Editing a nanobody against a PaaI family thioesterase

The target is a PaaI family thioesterase from Betaproteobacteria, with this sequence: MSARPSPAPARWRSTVPLYIHLGFQLDALDDGRSQVRLKFQPHLGNSRGEVHGGSVAAIVDAAMSQAVRSLVDKALGVATMTMNLTYLAPARGEIVCKGTVIKRGRSVMFAEAEVFGEDGELACRASASYRILPKTVYDGKP

The starting nanobody, numbered sequentially along its chain, is: QVQLVESGGGLVQAEGSLRLSCLVSGDIENAVFIGWYRQAPGKQREFVARITSSGTTKYADSVRGRFTISKDNSKKTLYLQMGSLQPEDTAVYYCRLNFPRDYWGQGTQVTVSS

Predicted starting complex, target first:
Amino acid sequence: MSARPSPAPARWRSTVPLYIHLGFQLDALDDGRSQVRLKFQPHLGNSRGEVHGGSVAAIVDAAMSQAVRSLVDKALGVATMTMNLTYLAPARGEIVCKGTVIKRGRSVMFAEAEVFGEDGELACRASASYRILPKTVYDGKP
Amino acid sequence: QVQLVESGGGLVQAEGSLRLSCLVSGDIENAVFIGWYRQAPGKQREFVARITSSGTTKYADSVRGRFTISKDNSKKTLYLQMGSLQPEDTAVYYCRLNFPRDYWGQGTQVTVSS
Repeated sequence: MSARPSPAPARWRSTVPLYIHLGFQLDALDDGRSQVRLKFQPHLGNSRGEVHGGSVAAIVDAAMSQAVRSLVDKALGVATMTMNLTYLAPARGEIVCKGTVIKRGRSVMFAEAEVFGEDGELACRASASYRILPKTVYDGKP
Repeated sequence: QVQLVESGGGLVQAEGSLRLSCLVSGDIENAVFIGWYRQAPGKQREFVARITSSGTTKYADSVRGRFTISKDNSKKTLYLQMGSLQPEDTAVYYCRLNFPRDYWGQGTQVTVSS
């Protein structure tokens, strides 16, 4: 037995290949709140060496959708309906996104997010709505 | 549940100094920031200073150059070194942590006499 157990970190409510590919790290997920972190990577940046707006959009959706998933049965699906982002300042260095569910409807939930750069300044603010789907079953072939 | 306990307040003469401490029962390393706010009698609570997880600091214009914020992760303690204190610095000072939720301390009174 060569492997040693390590402390269990906060866990994603579902496995998402995009989050693994981008290198998102989950700092916290509980009771409709999330915090997701992304270290700076040049291939996720823009031509000025800042975090690309598309990369910001990805972490924003991850944080809000996972916050929503924390409040729903794991068997149900969560799908983004709308997402609105306001880019307030350049996102430099490691970014942290905090997601919060602000309204819980039966079939639709609403969330907000804030993205902070390494200087702790607010780089982006977002809001979104999510549809709660009936049981989702996929025939999982690539 | 995270708790924040401020200490170090008191009465001090104008131009004097005080050092505030905030002991945190939870994780401060993952917070976007941890900081100090203050509320003078009859006024709204206002920002004083904050420090991010990476160590970047920000100060309100009214305290820049006079106050220094710092933290000690191993002691889970946030500090505010206040110098060149003036009567307008009189307030209850609150510690705030935004991880995983917003938490506030009970406050510590700072009174600056002329």

The structures and binding outcomes described here are computer predictions, and none was measured.

Trial 1 made the edit S53D in the nanobody's CDR2 loop, where Ser53 only grazed the target's Arg37. The variant underperformed the starting design in silico and was set aside. The model could not place it on the target with confidence. An aspartate might seem a natural partner for an arginine, but the target's Glu94 also lies nearby and may have repelled it.

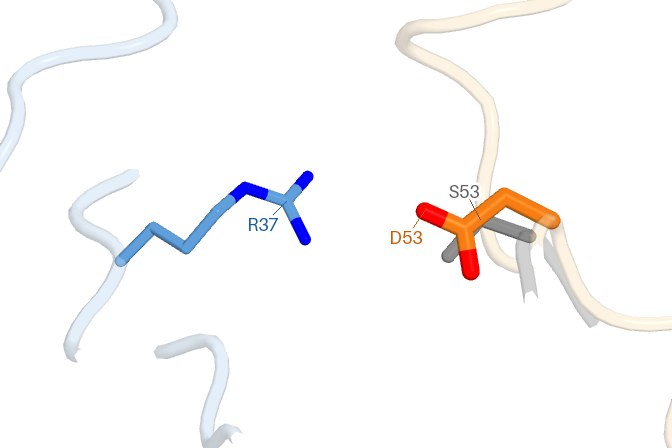
The S53D variant is overlaid on the earlier pose near target Arg37, with the old side chain in gray, the new one in orange and target residues in blue. Only one of the repeated predictions is pictured each time, with dashes for its possible hydrogen bonds; the text goes by what most predictions agree on, which may be fewer bonds.

Trial 2 tested S54D at the neighboring serine, which lightly touched the target's Glu118. Predicted binding was reduced, so the starting design remained the running best. No reliable pose emerged. A negative charge beside the target's acidic Glu118 and Asp119 is a plausible cause.

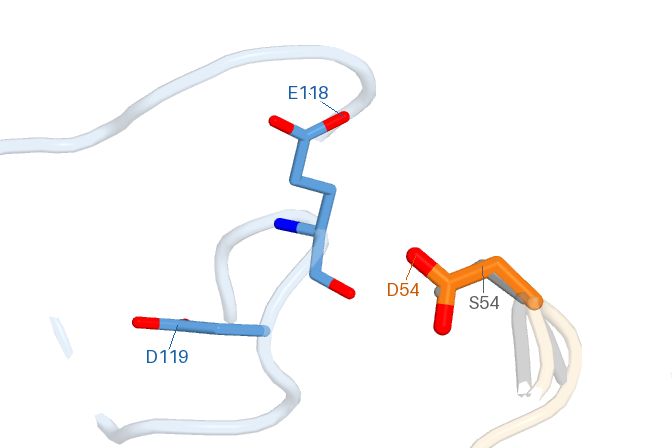
The S54D variant is overlaid on the earlier pose beside target Glu118 and Asp119.

Trial 3 returned to Ser53 and its faint contact with target Arg37, this time with S53R. The variant outperformed the start in silico and became the running best. Arg53 formed a salt bridge with the target's Glu94 and packed against Arg37. Reaching the glutamate apparently outweighed the cost of bringing like charges together, which also fits the result with aspartate.

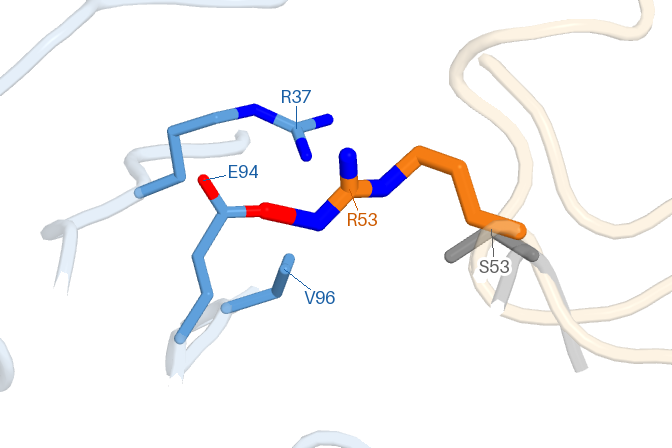
S53R is shown with target Arg37, Glu94 and Val96.

Trial 4 applied R53K to that arginine, which lay against target Arg37 and paired with Glu94. Predicted binding fell sharply, and Arg53 was kept. The lysine variant had no dependable pose, so there were no contacts to explain the drop. Lysine keeps the charge but lacks arginine's flat, hydrogen-bonding guanidinium group, and positive charge alone seemed insufficient in this version of the nanobody.

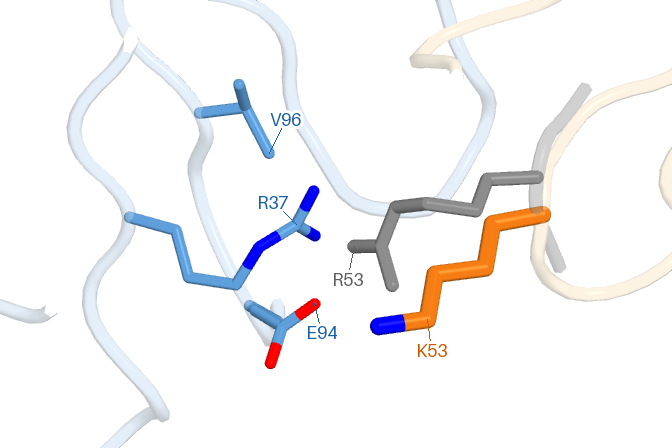
R53K is shown with target Arg37, Glu94 and Val96.

Trial 5 moved to CDR3 with R101M. The nanobody's Arg101 made a salt bridge with target Asp30 and packed against target Arg33, despite their shared charge. This design underperformed the running best in silico and was dropped. Met101 still packed on Arg33 but could not form the salt bridge, suggesting that the attraction to nearby acid was worth more than relief from the repulsion.

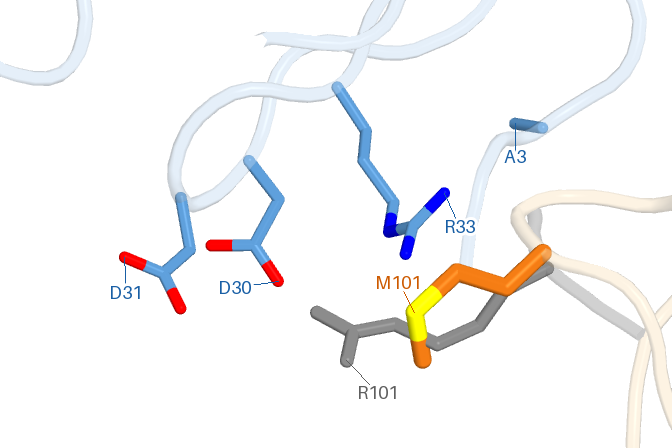
R101M is shown with target Ala3, Asp30, Asp31 and Arg33.

Trial 6 introduced T56I in CDR2, where Thr56 just brushed the target's Glu118 and Asp119. Predicted binding improved, and the edit was carried forward. Ile56 packed against both residues. Elsewhere, the nanobody's Thr52 gained a hydrogen bond to the Glu118 backbone and packing on Asp119, while its Asn30 gained packing on target Asp27. Even acidic residues offer nonpolar carbon atoms, and the larger isoleucine probably covered these better and helped seat the loop.

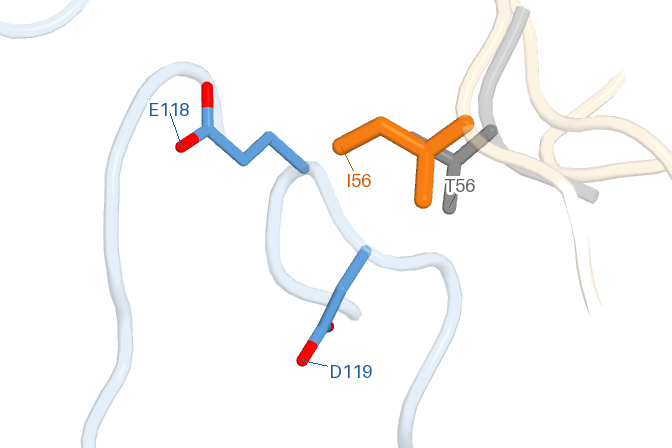
T56I is shown with target Glu118 and Asp119.

Trial 7 tested R101G. In the running best, Arg101 rested against the like-charged target Arg33, with no steady salt bridge in this model. The variant underperformed by a wide margin in silico and was discarded. It could not be positioned with confidence. Glycine removes the packing that methionine had preserved and makes the backbone more flexible, either of which could explain the heavier loss.

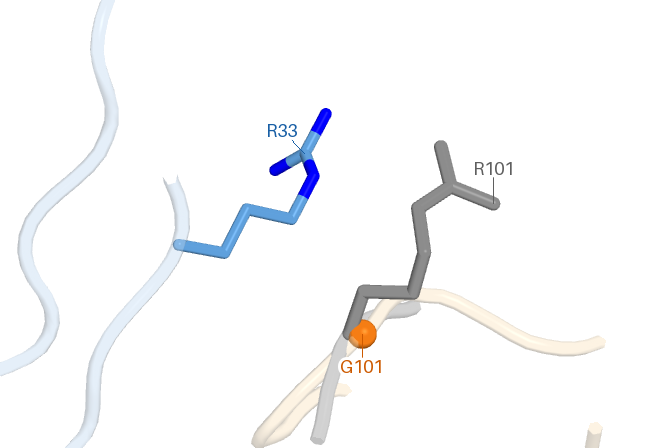
The R101G variant is overlaid on the earlier pose beside target Arg33.

Trial 8 made the edit V32A in CDR1. Val32 packed on Val96 and Phe116, a hydrophobic patch on the target's strands. Predicted binding was greatly reduced, and the valine stayed. The model found no convincing pose for the variant. Alanine was probably too short to cover the patch, which suggests that this small nonpolar contact was an important anchor.

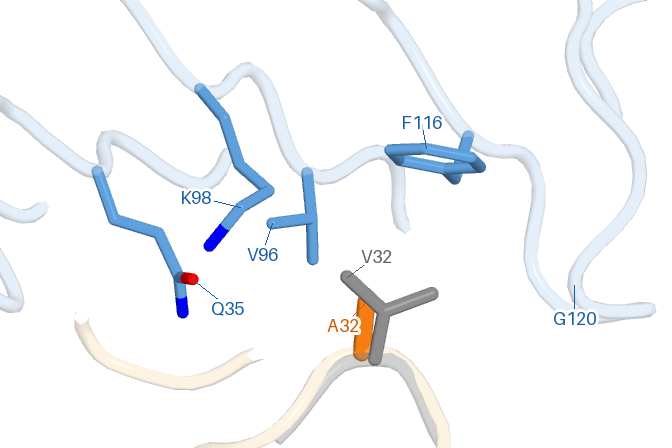
V32A is shown with target Gln35, Val96, Lys98, Phe116 and Gly120.

Trial 9 applied T52M to the CDR2 threonine that hydrogen-bonded to the backbone of target Glu118 and packed on Asp119. In silico, the result fell far below the running best, which was retained. The pose was uncertain. Methionine has no hydroxyl to make that bond, and its longer side chain may not have fitted so close to the target's loop.

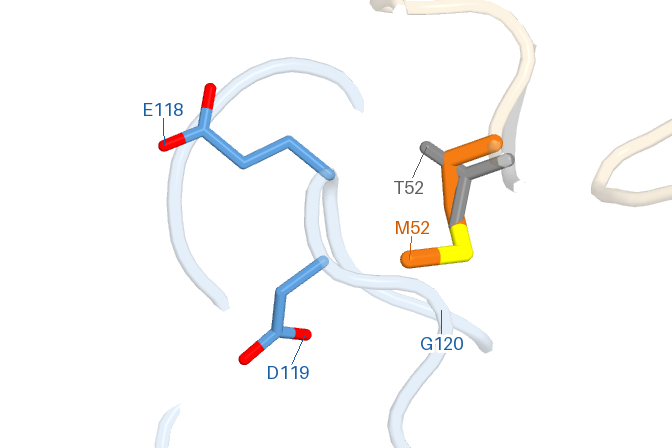
T52M is shown with target Glu118, Asp119 and Gly120.

Trial 10 tested K58N, replacing a nanobody lysine that formed a salt bridge with target Glu121. Predicted binding was reduced, and the edit was not kept. Asn58 made only glancing contact with target Asp119 and Glu121, and the nanobody's Asn30 lost its packing on target Asp27. A short, neutral side chain was probably a poor substitute for a long, positive one facing this acidic loop.

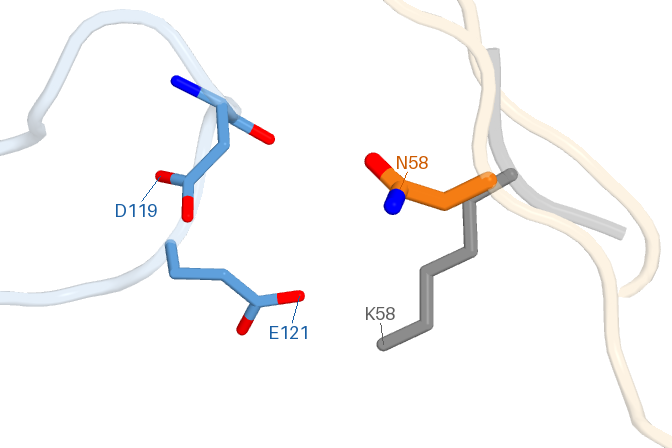
K58N is shown with target Asp119 and Glu121.

Trial 11 introduced P100L in CDR3, where Pro100 made only marginal contact with the target's Ala28 and Lys98. The leucine variant outperformed the running best in silico and took its place. Leu100 packed on target Ala28, Arg33 and Ser34 and made a backbone hydrogen bond to Gln35. The nanobody's Asn98 also traded a backbone hydrogen bond to target Lys98 for one through its side chain. Leucine likely helped both by filling more surface and by supplying the backbone NH that proline lacks.

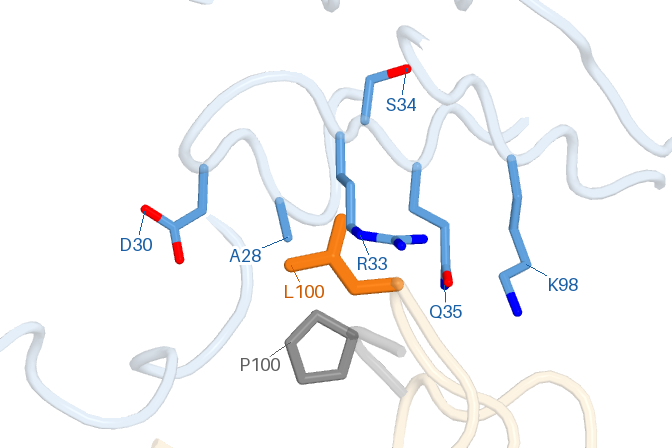
P100L is shown with target Ala28, Asp30, Arg33, Ser34, Gln35 and Lys98.

Trial 12 combined F99L/L100Y/D102T in CDR3. Phe99 packed on target Ala28 and Gln35, Leu100 held the packing and backbone bond just described, and Asp102 had no consistent target contact. Predicted binding dropped steeply, and none of the edits was adopted. Leu99 made a backbone hydrogen bond to target Lys98 but lost the phenylalanine's packing, and Thr102 scarcely reached Lys98. Tyr100 packed on target Ala28, Asp30 and Arg33, hydrogen-bonded to Asp30 and kept the bond to Gln35. Losing the ring at 99 or adding bulk at 100 could have hurt, but the trial could not separate these effects.

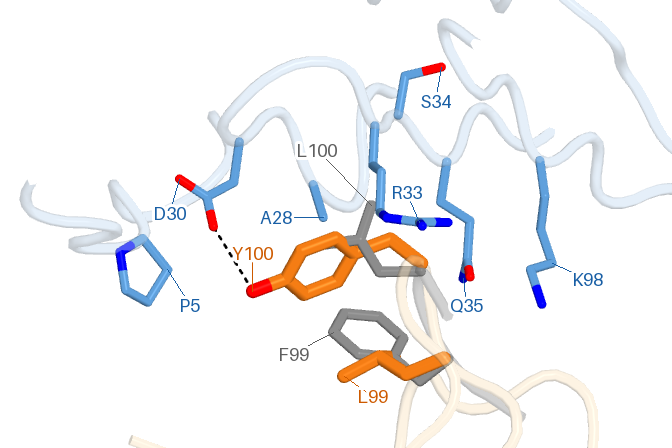
L100Y and F99L are shown with target Pro5, Ala28, Asp30, Arg33, Ser34, Gln35 and Lys98.

Trial 13 combined N30Y/A31V/R53K. The nanobody's Asn30 packed on target Asp27 and made backbone hydrogen bonds to Gln35 and Arg37. Ala31 had no lasting target contact, and Arg53 lay against Arg37 while pairing with Glu94. Together the edits improved predicted binding, and all three entered the running best. Tyr30 kept the asparagine's contacts and added packing on Arg37, Val31 lightly touched Arg37, and Lys53 reproduced the arginine's contacts. In addition, Val32 packed on target Lys98, and Ser54 packed against and hydrogen-bonded to Glu118. Since R53K alone had been very unfavorable, the CDR1 edits or those adopted since trial 4 may have supported a pose in which lysine could serve. No single edit can be credited with the gain.

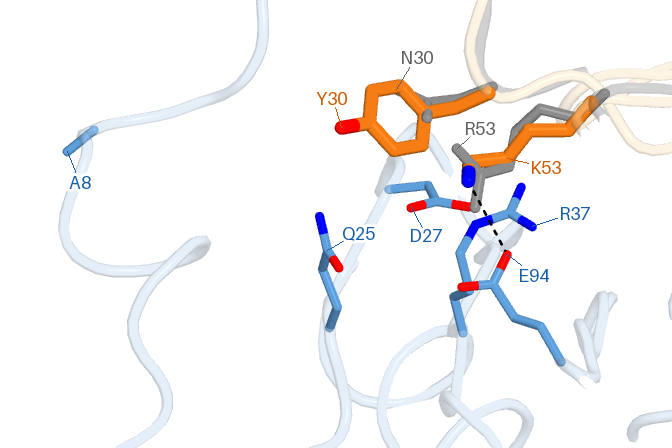
N30Y and R53K are shown with target Ala8, Gln25, Asp27, Arg37 and Glu94.

Trial 14 tested L100F at the leucine that packed on target Ala28, Arg33 and Ser34 and bonded through its backbone to Gln35. The variant underperformed in silico, leaving Leu100 in place. Phe100 kept those contacts and also reached target Leu29 and Asp30. However, the nanobody's Phe99 lost its packing on Ala28 while gaining contact with Pro9, and Val32 came away from target Lys98. The larger ring seems to have won its extra contacts by unsettling other parts of the interface.

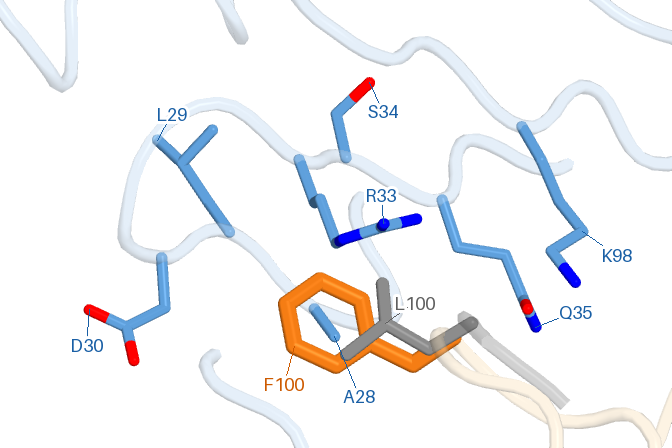
L100F is shown with target Ala28, Leu29, Asp30, Arg33, Ser34, Gln35 and Lys98.

Trial 15 made the edit L100G, removing the same side chain from its seat on target Ala28, Arg33 and Ser34. Predicted binding was much reduced, and the running best stood. Gly100 kept only the backbone bond to Gln35, and Ser54 lost its contacts with target Glu118. New packing of Asn98 on target Lys98 and Phe99 on target Asp27, along with a salt bridge from Arg101 to target Asp31, did not compensate. The backbone bond alone thus appeared insufficient to explain leucine's advantage.

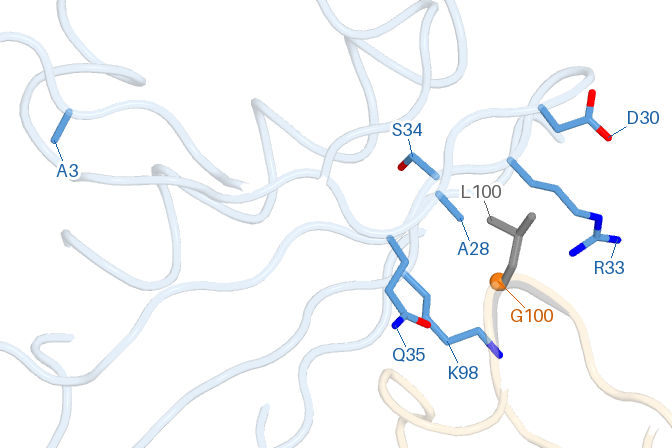
L100G is shown with target Ala3, Ala28, Asp30, Arg33, Ser34, Gln35 and Lys98.

Trial 16 combined V31D/T52H/K58Y. Val31 grazed target Arg37, Thr52 bonded to the Glu118 backbone and packed on Asp119, and Lys58 paired with Glu121. This combination heavily underperformed in silico and was rejected. No trustworthy pose was obtained. Losing the threonine hydroxyl and the lysine's charge would be consistent with trials 9 and 10, though the share of each edit, including V31D, is unknown.

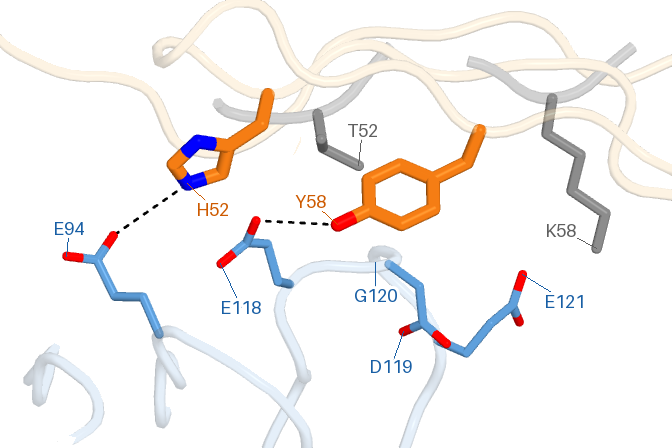
T52H and K58Y are shown with target Glu94, Glu118, Asp119, Gly120 and Glu121.

Trial 17 combined G26R/D27L/V32W in CDR1. The nanobody's Gly26 had a faint contact with target Ser2, its Asp27 had no steady partner, and Val32 packed on target Val96, Lys98 and Phe116. Predicted binding was far weaker, and the edits were dropped. The nanobody shifted on the target. Arg26 found no stable contact, Leu27 packed on Pro9, and Trp32 lay against Arg37, Glu94, Ile95 and Val96 while hydrogen-bonding to the Gly117 backbone. The nanobody's Phe33 now packed on Phe116 and Arg101 paired with Asp31, but Thr52, Ser54 and Ile56 lost their interactions with Glu118. Tryptophan may have been too large for the valine's site, although it was never tested alone.

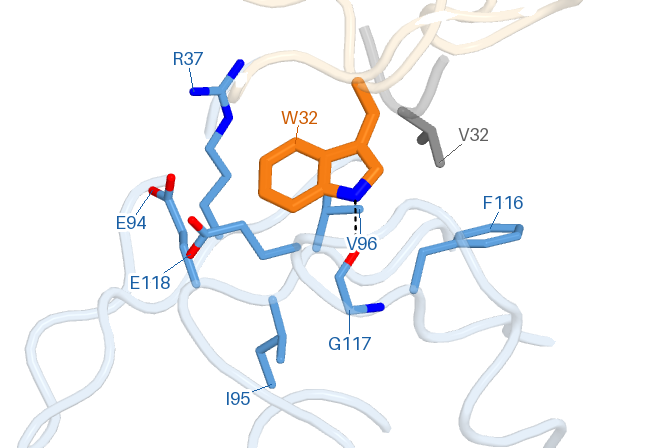
V32W is shown with target Arg37, Glu94, Ile95, Val96, Phe116, Gly117 and Glu118.

The best design overall came from trial 13 and differed from the start by N30Y/A31V/S53K/T56I/P100L. It far outperformed the starting nanobody in silico, and its interface was modelled with confidence. Its sequence is: QVQLVESGGGLVQAEGSLRLSCLVSGDIEYVVFIGWYRQAPGKQREFVARITKSGITKYADSVRGRFTISKDNSKKTLYLQMGSLQPEDTAVYYCRLNFLRDYWGQGTQVTVSS

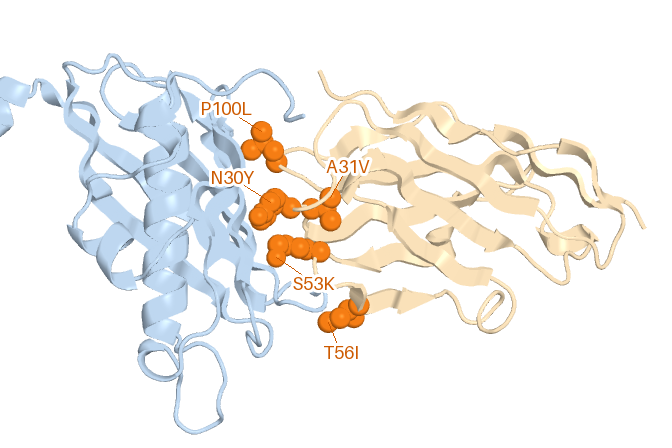
The final complex is shown with the target in pale blue, the nanobody in pale orange and the side chains that differ from the start as orange spheres.

For this target, the predictions favor well-fitted packing across the exposed strands. In CDR1, they favor a compact hydrophobic residue such as Val32 over target Val96, Lys98 and Phe116, with the backbone at position 30 bonded to Gln35 and Arg37. Tyrosine there added packing, though only as part of a combined edit. In CDR3, the favored arrangement has Asn98 bonded to target Lys98, Phe99 on Ala28 and Gln35, and a medium-sized aliphatic Leu100 that packs while offering its backbone to Gln35. A long, positive Arg101 lies along target Arg33, within reach of Asp30.

On the CDR2 side, the predictions favor complementing the target's acids. Arg50 and Lys58 pair with Glu121, the small hydroxyl side chains of Thr52 and Ser54 bond to Glu118, and Ile56 covers Glu118 and Asp119. Position 53 calls for a long, positive side chain that reaches Glu94, with lysine serving only in the later design. The changes to avoid are aspartate at 53 or 54, loss of the charge at 58 or 101, a bulky replacement for Thr52, and truncation at 32, 100 or 101. Large aromatic rings at 100, and possibly at 32, are also disfavored, as their added contacts came with losses elsewhere in the modelled interface.